Scientist: The target is an acyl-CoA thioesterase from Alphaproteobacteria. Its site is an exposed strand edge, flanked by helices and largely nonpolar patches.

Target sequence: MSEPFIHEIKVTWGDCDPAQIVYTGRIPNFCLDAINAFVDHHLGGGWFVQEMDNDMGMPFVSMALDFRAPVTPRHPLRCEVVPTRLGNTSITFRVTGRQDGKLNFEGTFTEVFVQASTFTKNPPPDHVRAVLEPLVRD

Starting minibinder, 81 residues: GLEEELEEAIEEWEEEVEELEPGTASVAVFIRNRYGLLAKIIARRPNYTDESVAELVVSAIELAARQSGPPFKILAVLVRR

Computed backbone of the complex, before any changes:
């Protein structure tokens, strides 16, 4: 069994609004960066590589994000990425962002697998499913 | 079709909103992405102010546009507070 995938982000002054906290609009991008890092790590290339080199697109069909506490530059932001469901043509990730052990946000993101060249939903290739399936945790 | 999917997705979101803690704002953006699929982007924030709701709306729309790529179409933007 595997440890949770953690993507660590250094939060900088440039991420912040005048109130010295991260713009709310940056948080979804942190989540997407974390999921892309997960894909890069486990599949040998992020979304760009999967779509361009392997004809496997992964468009989002659902994103739900709950903000719990402001994100600041005071600590690294640790994004835990866990696939929670692998369907026939879809995958759902839970992303949890924490700073100094405290919960900043949590979200649920569902992507579908498509054959990029034809714009049609497909199951992921067998080798992709074989990598992802053992990582799924509720 | 897509119209029926959208109606169902909006109804689901409205049901979820009824269960939210008091003081939680929810924004939903529904789009047709470049693959012709319905995508929903939902953002929620407790202890909202007018400013934080505005930021939430802008963030959800920006994210929807960036992840969808052209051609895409915004089908609905809904806010509950």
């Amino acid at each position: 069994m595997s440890e949770p995938f953690i993507h660590e982000i250094k939060v900088t002054w440039g991420d912040c609004d005048p109130a010295q906290i991260v713009y709310t609009g940056r948080i979804p991008n942190f989540c997407l960066d974390a999921i892309n890092a997960f894909v890069d790590h486990h599949l040998g290339g992020g979304w760009f590589v999967q779509e361009m080199d392997n004809d496997m697109g992964m468009p989002f069909v659902s994103m739900a994000l709950d903000f719990r506490a402001p994100v600041t530059p005071r600590h690294p932001l640790r994004c835990e990425v866990v696939p929670t469901r692998l369907g026939n043509t879809s995958i759902t990730f839970r992303v949890t962002g924490r700073q100094d052990g405290k919960l900043n946000f949590e979200g649920t993101f569902t992507e579908v697998f498509v054959q990029a060249s034809t714009f049609t939903k497909n199951p992921p290739p067998d080798h992709v499913r074989a990598v992802l399936e053992p990582l799924v945790r509720d | 079709g897509l119209e029926e999917e959208l109606e169902e997705a909006i109804e689901e979101w409205e049901e979820e909103v009824e269960e939210l803690e008091p003081g939680t704002a929810s924004v939903a953006v529904f789009i047709r992405n470049r693959y012709g699929l319905l995508a929903k982007i939902i953002a929620r924030r407790p202890n909202y102010t007018d400013e934080s709701v505005a930021e939430l709306v802008v963030s959800a729309i920006e994210l929807a546009a960036r992840q969808s790529g052209p051609p895409f179409k915004i089908l609905a933007v809904l806010v509950r507070r």

Colleague: The structures and outcomes here are all predictions, with no binding measurements behind them. The binder's second strand pairs with the target's edge through backbone hydrogen bonds, with a loop and its second helix alongside. Each trial modifies the template, the best design so far.

Scientist: What do L37I, P46M and L63I do together?

Colleague: Predicted affinity hardly changes. On the second strand, I37 keeps target V61 but loses K121, and position 46 remains peripheral. On the second helix, I63 keeps target P28 but loses L32 and M63. Binder Y35 also loses its hydrogen bond to target E51. The starting design remains the template.

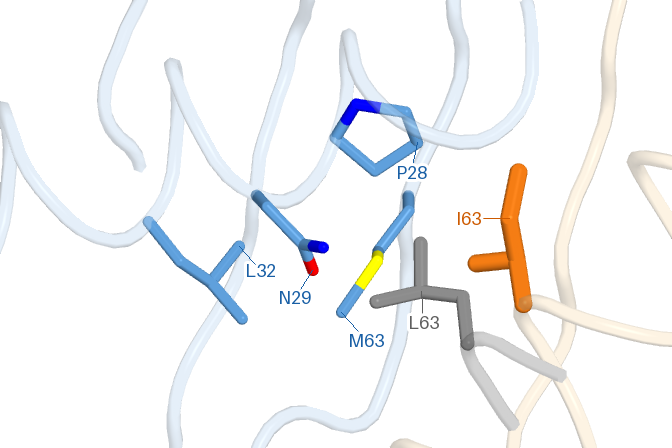
L63I near target P28, N29, L32 and M63, with the old side chain gray, the new orange and target residues blue. Here and below, any dashes link polar atoms that lie close in one sampled model; the text counts only contacts that most of the models share.

Scientist: What about Y35W, in the loop?

Colleague: It is computed to be neutral. Tyrosine rests against target P59, V114 and F119 and hydrogen-bonds to E51. Tryptophan retains only P59 and F119, so the larger ring brings no evident advantage.

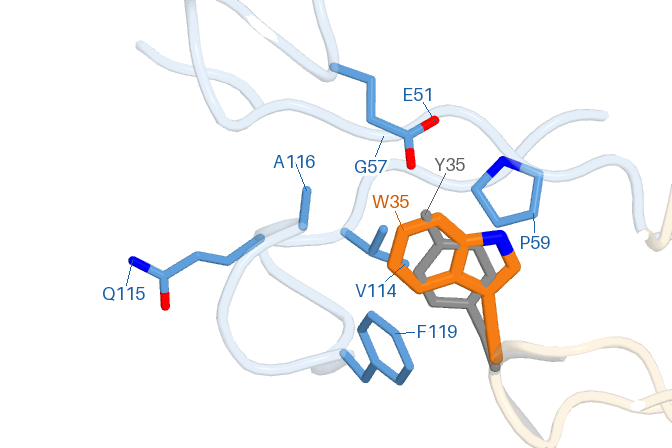
Y35W near target E51, P59, V114 and F119.

Scientist: And R80S, on the third strand?

Colleague: Expected affinity stays level. Neither side chain makes lasting contact with the target.

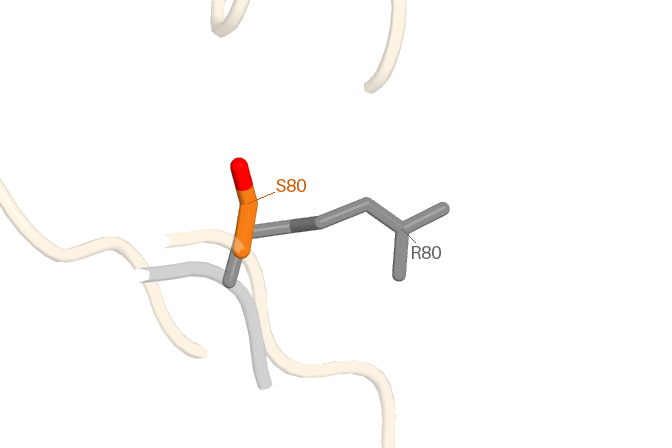
R80S, with no target residue close enough to draw.

Scientist: How does R34F fare?

Colleague: It is a large predicted loss. The loop arginine forms a salt bridge with target E51, which phenylalanine cannot supply. That may contribute, but the variant cannot be placed reliably on the target, so the cause is uncertain.

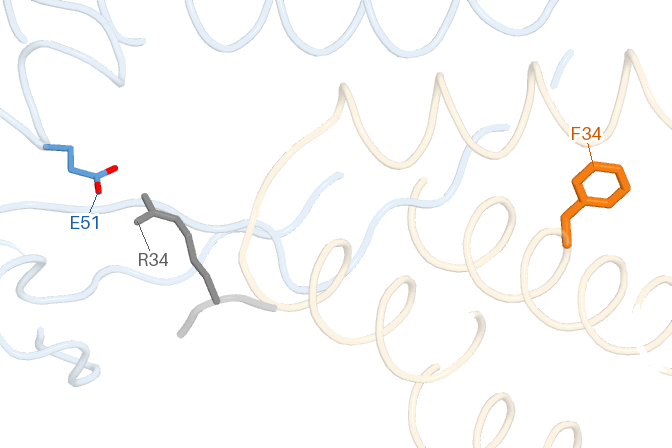
R34F overlaid on the template's pose, near target E51.

Scientist: What happens with Y35F?

Colleague: Predicted binding is about the same. The ring still meets target P59, V114 and F119, suggesting that the hydroxyl and its bond to target E51 are dispensable.

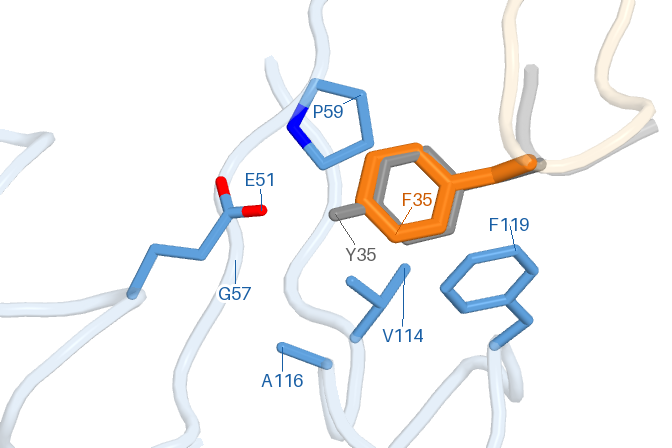
Y35F near target E51, P59, V114 and F119.

Scientist: And Y35F combined with L37D and I42R?

Colleague: That is a poorer predicted binder. F35 keeps the ring contacts, but D37 leaves target V61 and only grazes K121. R42 preserves the backbone bonds to target M63 and L65 while losing contact with A64. Since Y35F alone is neutral, charge at one or both formerly nonpolar positions is the likely cost.

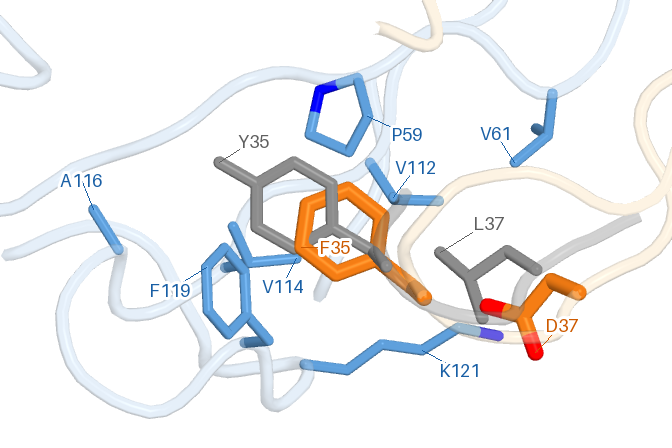
Y35F and L37D near target P59, V61, F119 and K121.

Scientist: What comes of A9S, A43F and R45I?

Colleague: They are expected to enhance affinity greatly, and this becomes the template. On the pairing strand, A43 scarcely reaches the target, whereas F43 nestles against target P28, L65 and F67. I45 turns arginine's glancing contact with target F67 into packing, and binder E55 and L56 gain contacts with target T24. Position 9, on the first helix, stays outside the interface. Better coverage of the nonpolar patch plausibly helps, though this trial isolates no substitution.

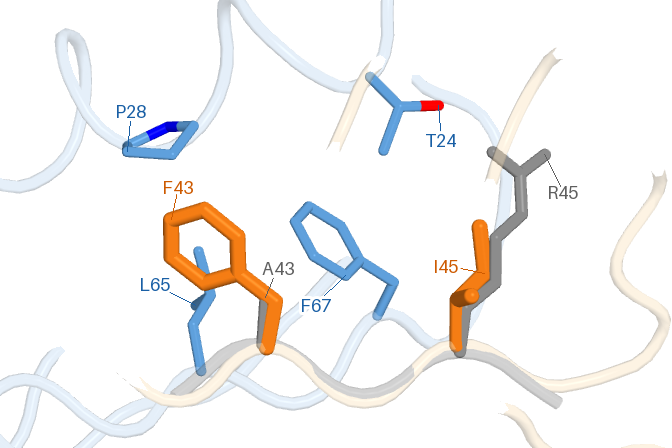
A43F and R45I near target T24, P28, L65 and F67.

Scientist: How about L56H, on the second helix?

Colleague: There is little predicted change. Histidine lies against target T24 and F67, as leucine does. Binder L63 regains target P28, while I45 loses target F67 and the helix loses hydrogen bonds to the target's backbone. The template keeps leucine.

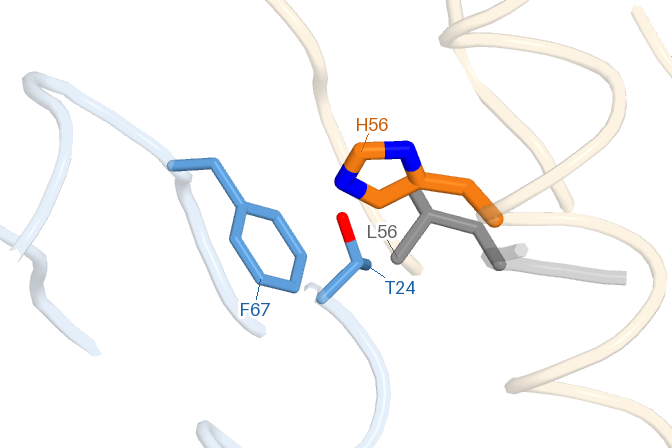
L56H near target T24 and F67.

Scientist: What does L37M do?

Colleague: It leaves modelled affinity much as it is. Methionine keeps target V61 and also reaches V112, without apparent benefit.

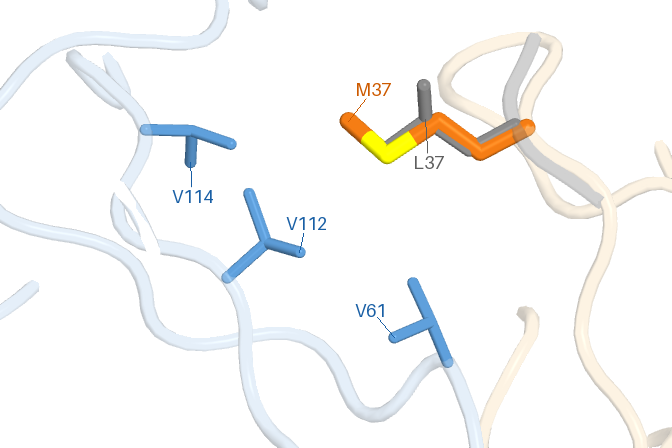
L37M near target V61, V112 and V114.

Scientist: And L63N?

Colleague: This substitution is computed to be unfavorable. Asparagine touches target P28 instead of M63, and binder L56 loses target T24. The earlier isoleucine variant also loses target M63 without a penalty, so placing a polar amide in nonpolar surroundings seems the likelier problem.

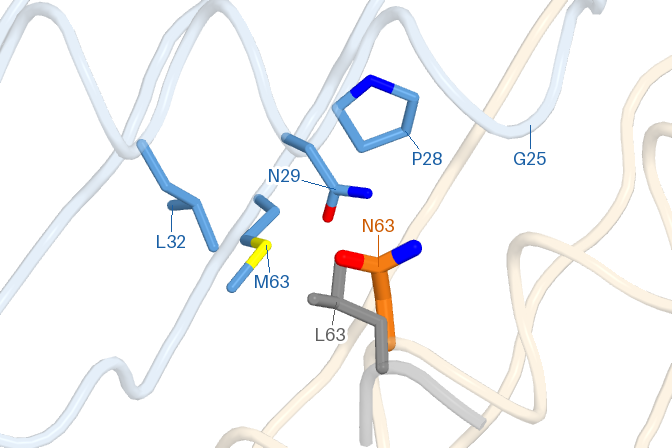
L63N near target P28, L32 and M63.

Scientist: What is the effect of F43V?

Colleague: It is expected to reduce affinity sharply. Valine retains target F67 but loses P28 and L65, and binder E55 and L56 lose contacts with target T24. This isolates position 43: being nonpolar appears insufficient without the ring's reach.

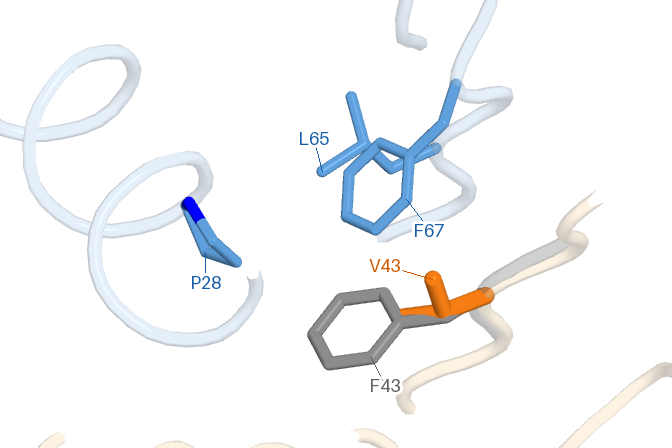
F43V near target P28, L65 and F67.

Scientist: And next door, R44N?

Colleague: That gives a predicted loss. The backbone bonds to target L65 and F67 survive, but a hydrogen bond replaces arginine's salt bridge and packing with target D66. A short, neutral amide seems a weaker partner for that carboxylate.

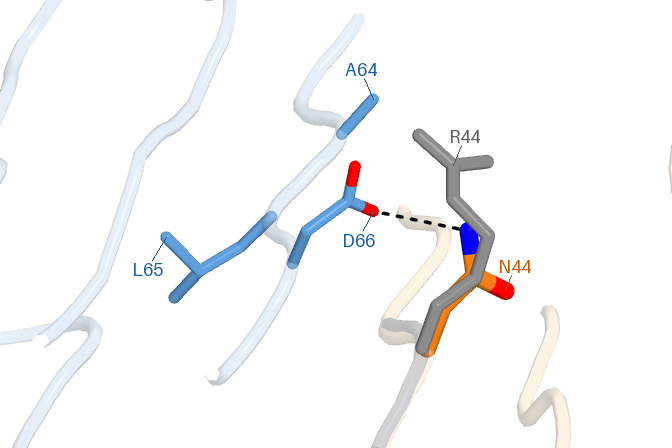
R44N near target A64, L65 and D66.

Scientist: How does Y35D compare?

Colleague: It is a poorer predicted binder. Aspartate keeps target F119 but loses P59 and V114. With phenylalanine and tryptophan both tolerated, this patch appears to prefer a broad ring to a small charged group.

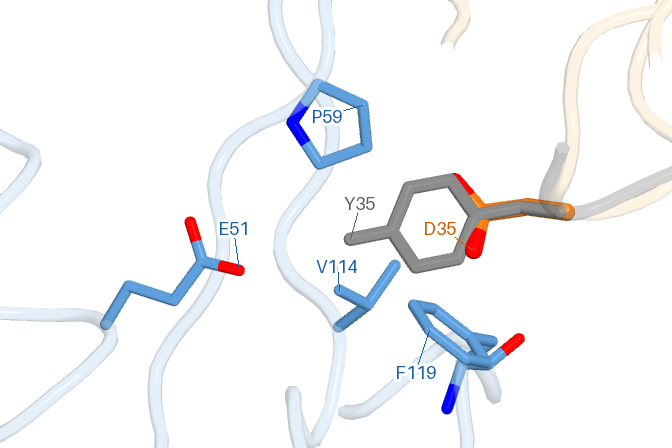
Y35D near target E51, P59, V114 and F119.

Scientist: What about L37F?

Colleague: The computed result is essentially a tie. Leucine touches target V61, and phenylalanine adds V112, V114 and K121, while binder S59 loses its hydrogen bond to target G25. As with methionine, extra contacts bring no clear benefit, and leucine stays.

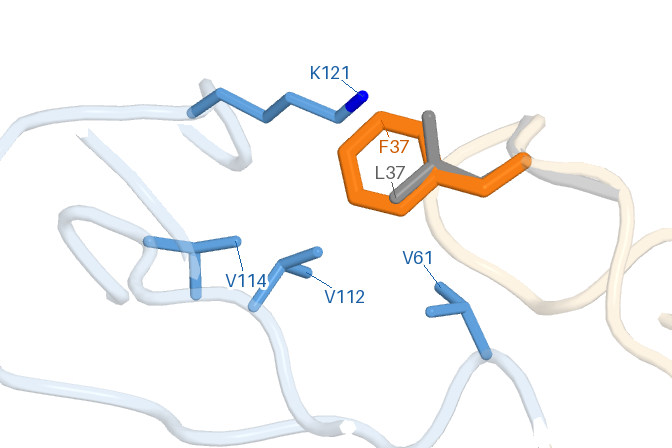
L37F near target V61, V112, V114 and K121.

Scientist: What does I41V do on the pairing strand?

Colleague: It is a predicted gain and joins the template. Both side chains contact target M63. Binder L63 regains target P28, while S59 loses its bond to target G25. The smaller residue may let the helix settle differently, but those shifts also occur in neutral trials, so the contacts do not explain the gain.

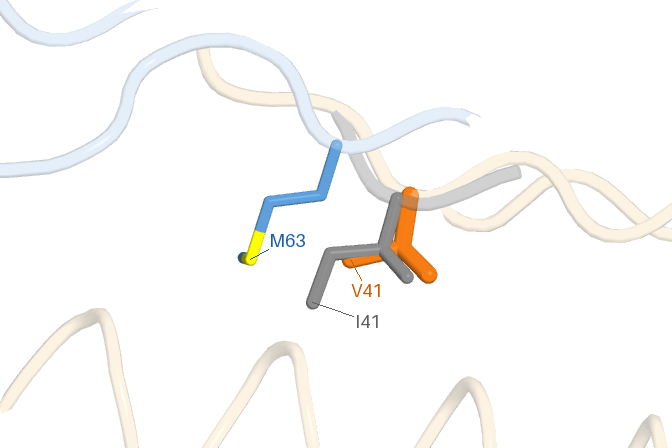
I41V near target M63.

Scientist: How do R44Q, S59Y and Q67M fare together?

Colleague: The combination is computed to be unfavorable. Q44 touches and hydrogen-bonds to target D66 but lacks the salt bridge. On the second helix, Y59 covers target T24 and G25, where serine only skims G25, and M67 trades target L32 for F60. Binder V41, E55 and L56 lose packing. The missing charge echoes R44N, but the effects cannot be separated.

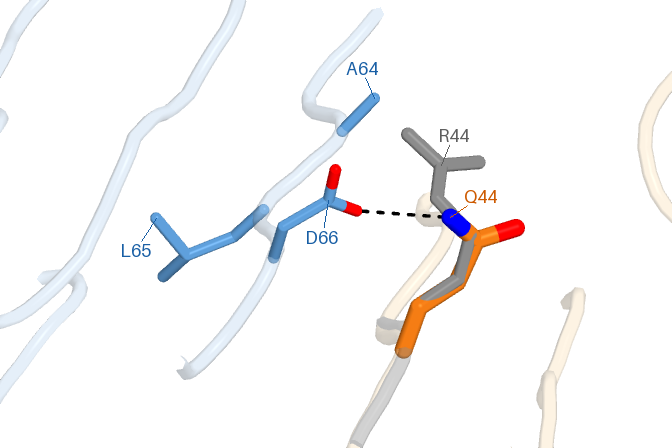
R44Q near target A64, L65 and D66.

Scientist: And Q67E alone?

Colleague: Predicted affinity holds steady. Glutamate lies against target L32 and M63 just as glutamine does, perhaps because their shapes are similar. The template keeps glutamine.

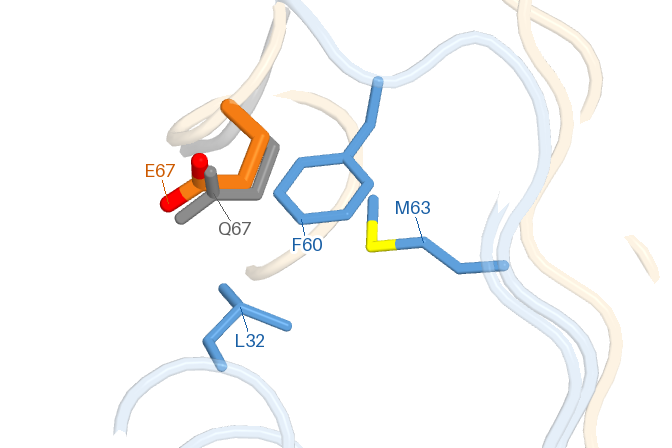
Q67E near target L32, F60 and M63.

Scientist: What about A39I, I42M and F43V?

Colleague: Together they give a large predicted loss. I39 only brushes target V61, where alanine sits snugly. M42 keeps its backbone bonds but loses target A64, and V43 loses target P28. F43V alone is similarly costly, so the other substitutions cannot be judged.

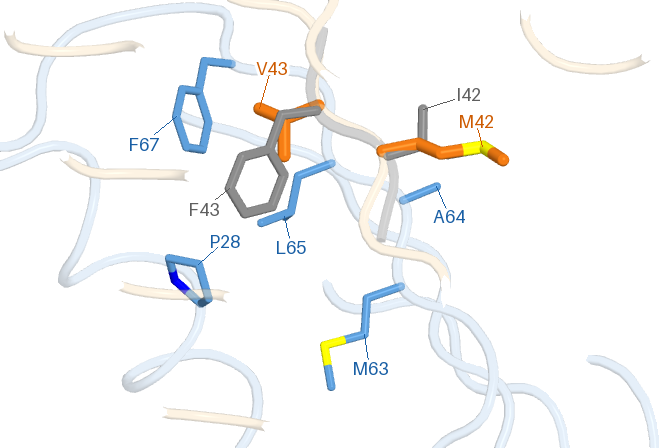
I42M and F43V near target P28, A64, L65 and F67.

Scientist: Which design is best overall?

Colleague: The one carrying A9S, I41V, A43F and R45I. It is a far better predicted binder than the start, with a confidently modelled interface.

Final sequence: GLEEELEESIEEWEEEVEELEPGTASVAVFIRNRYGLLAKVIFRIPNYTDESVAELVVSAIELAARQSGPPFKILAVLVRR

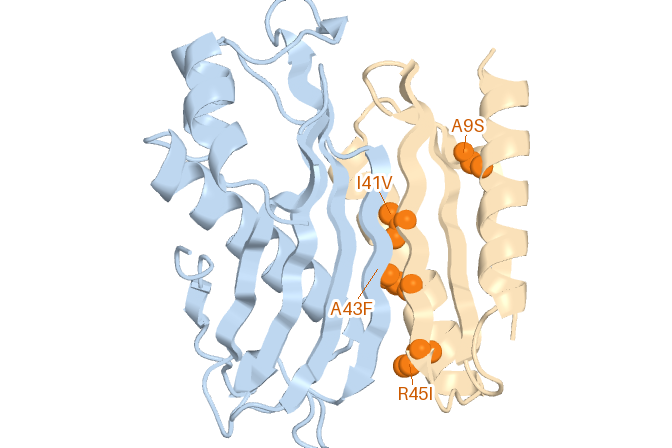
The final complex, target pale blue and binder pale orange, with side chains changed from the start as orange spheres.

Scientist: So what does this target want from a binder?

Colleague: The predictions favor a strand whose positions 40, 42 and 44 pair with the backbone of target V61, M63, L65 and F67. On it, they favor phenylalanine at 43 spanning target P28, L65 and F67, arginine at 44 opposite target D66, and valine over isoleucine at 41. Isoleucines at 42 and 45 add packing, though neither is tested alone.

Around that strand, they favor an aromatic at binder position 35 and nonpolar residues at 37 and 63, with latitude in size at 37. They argue against shrinking 43, neutralizing 44, or putting aspartate at 35 or asparagine at 63. They also strongly favor arginine over phenylalanine at 34, although its salt bridge is absent from the final modelled interface.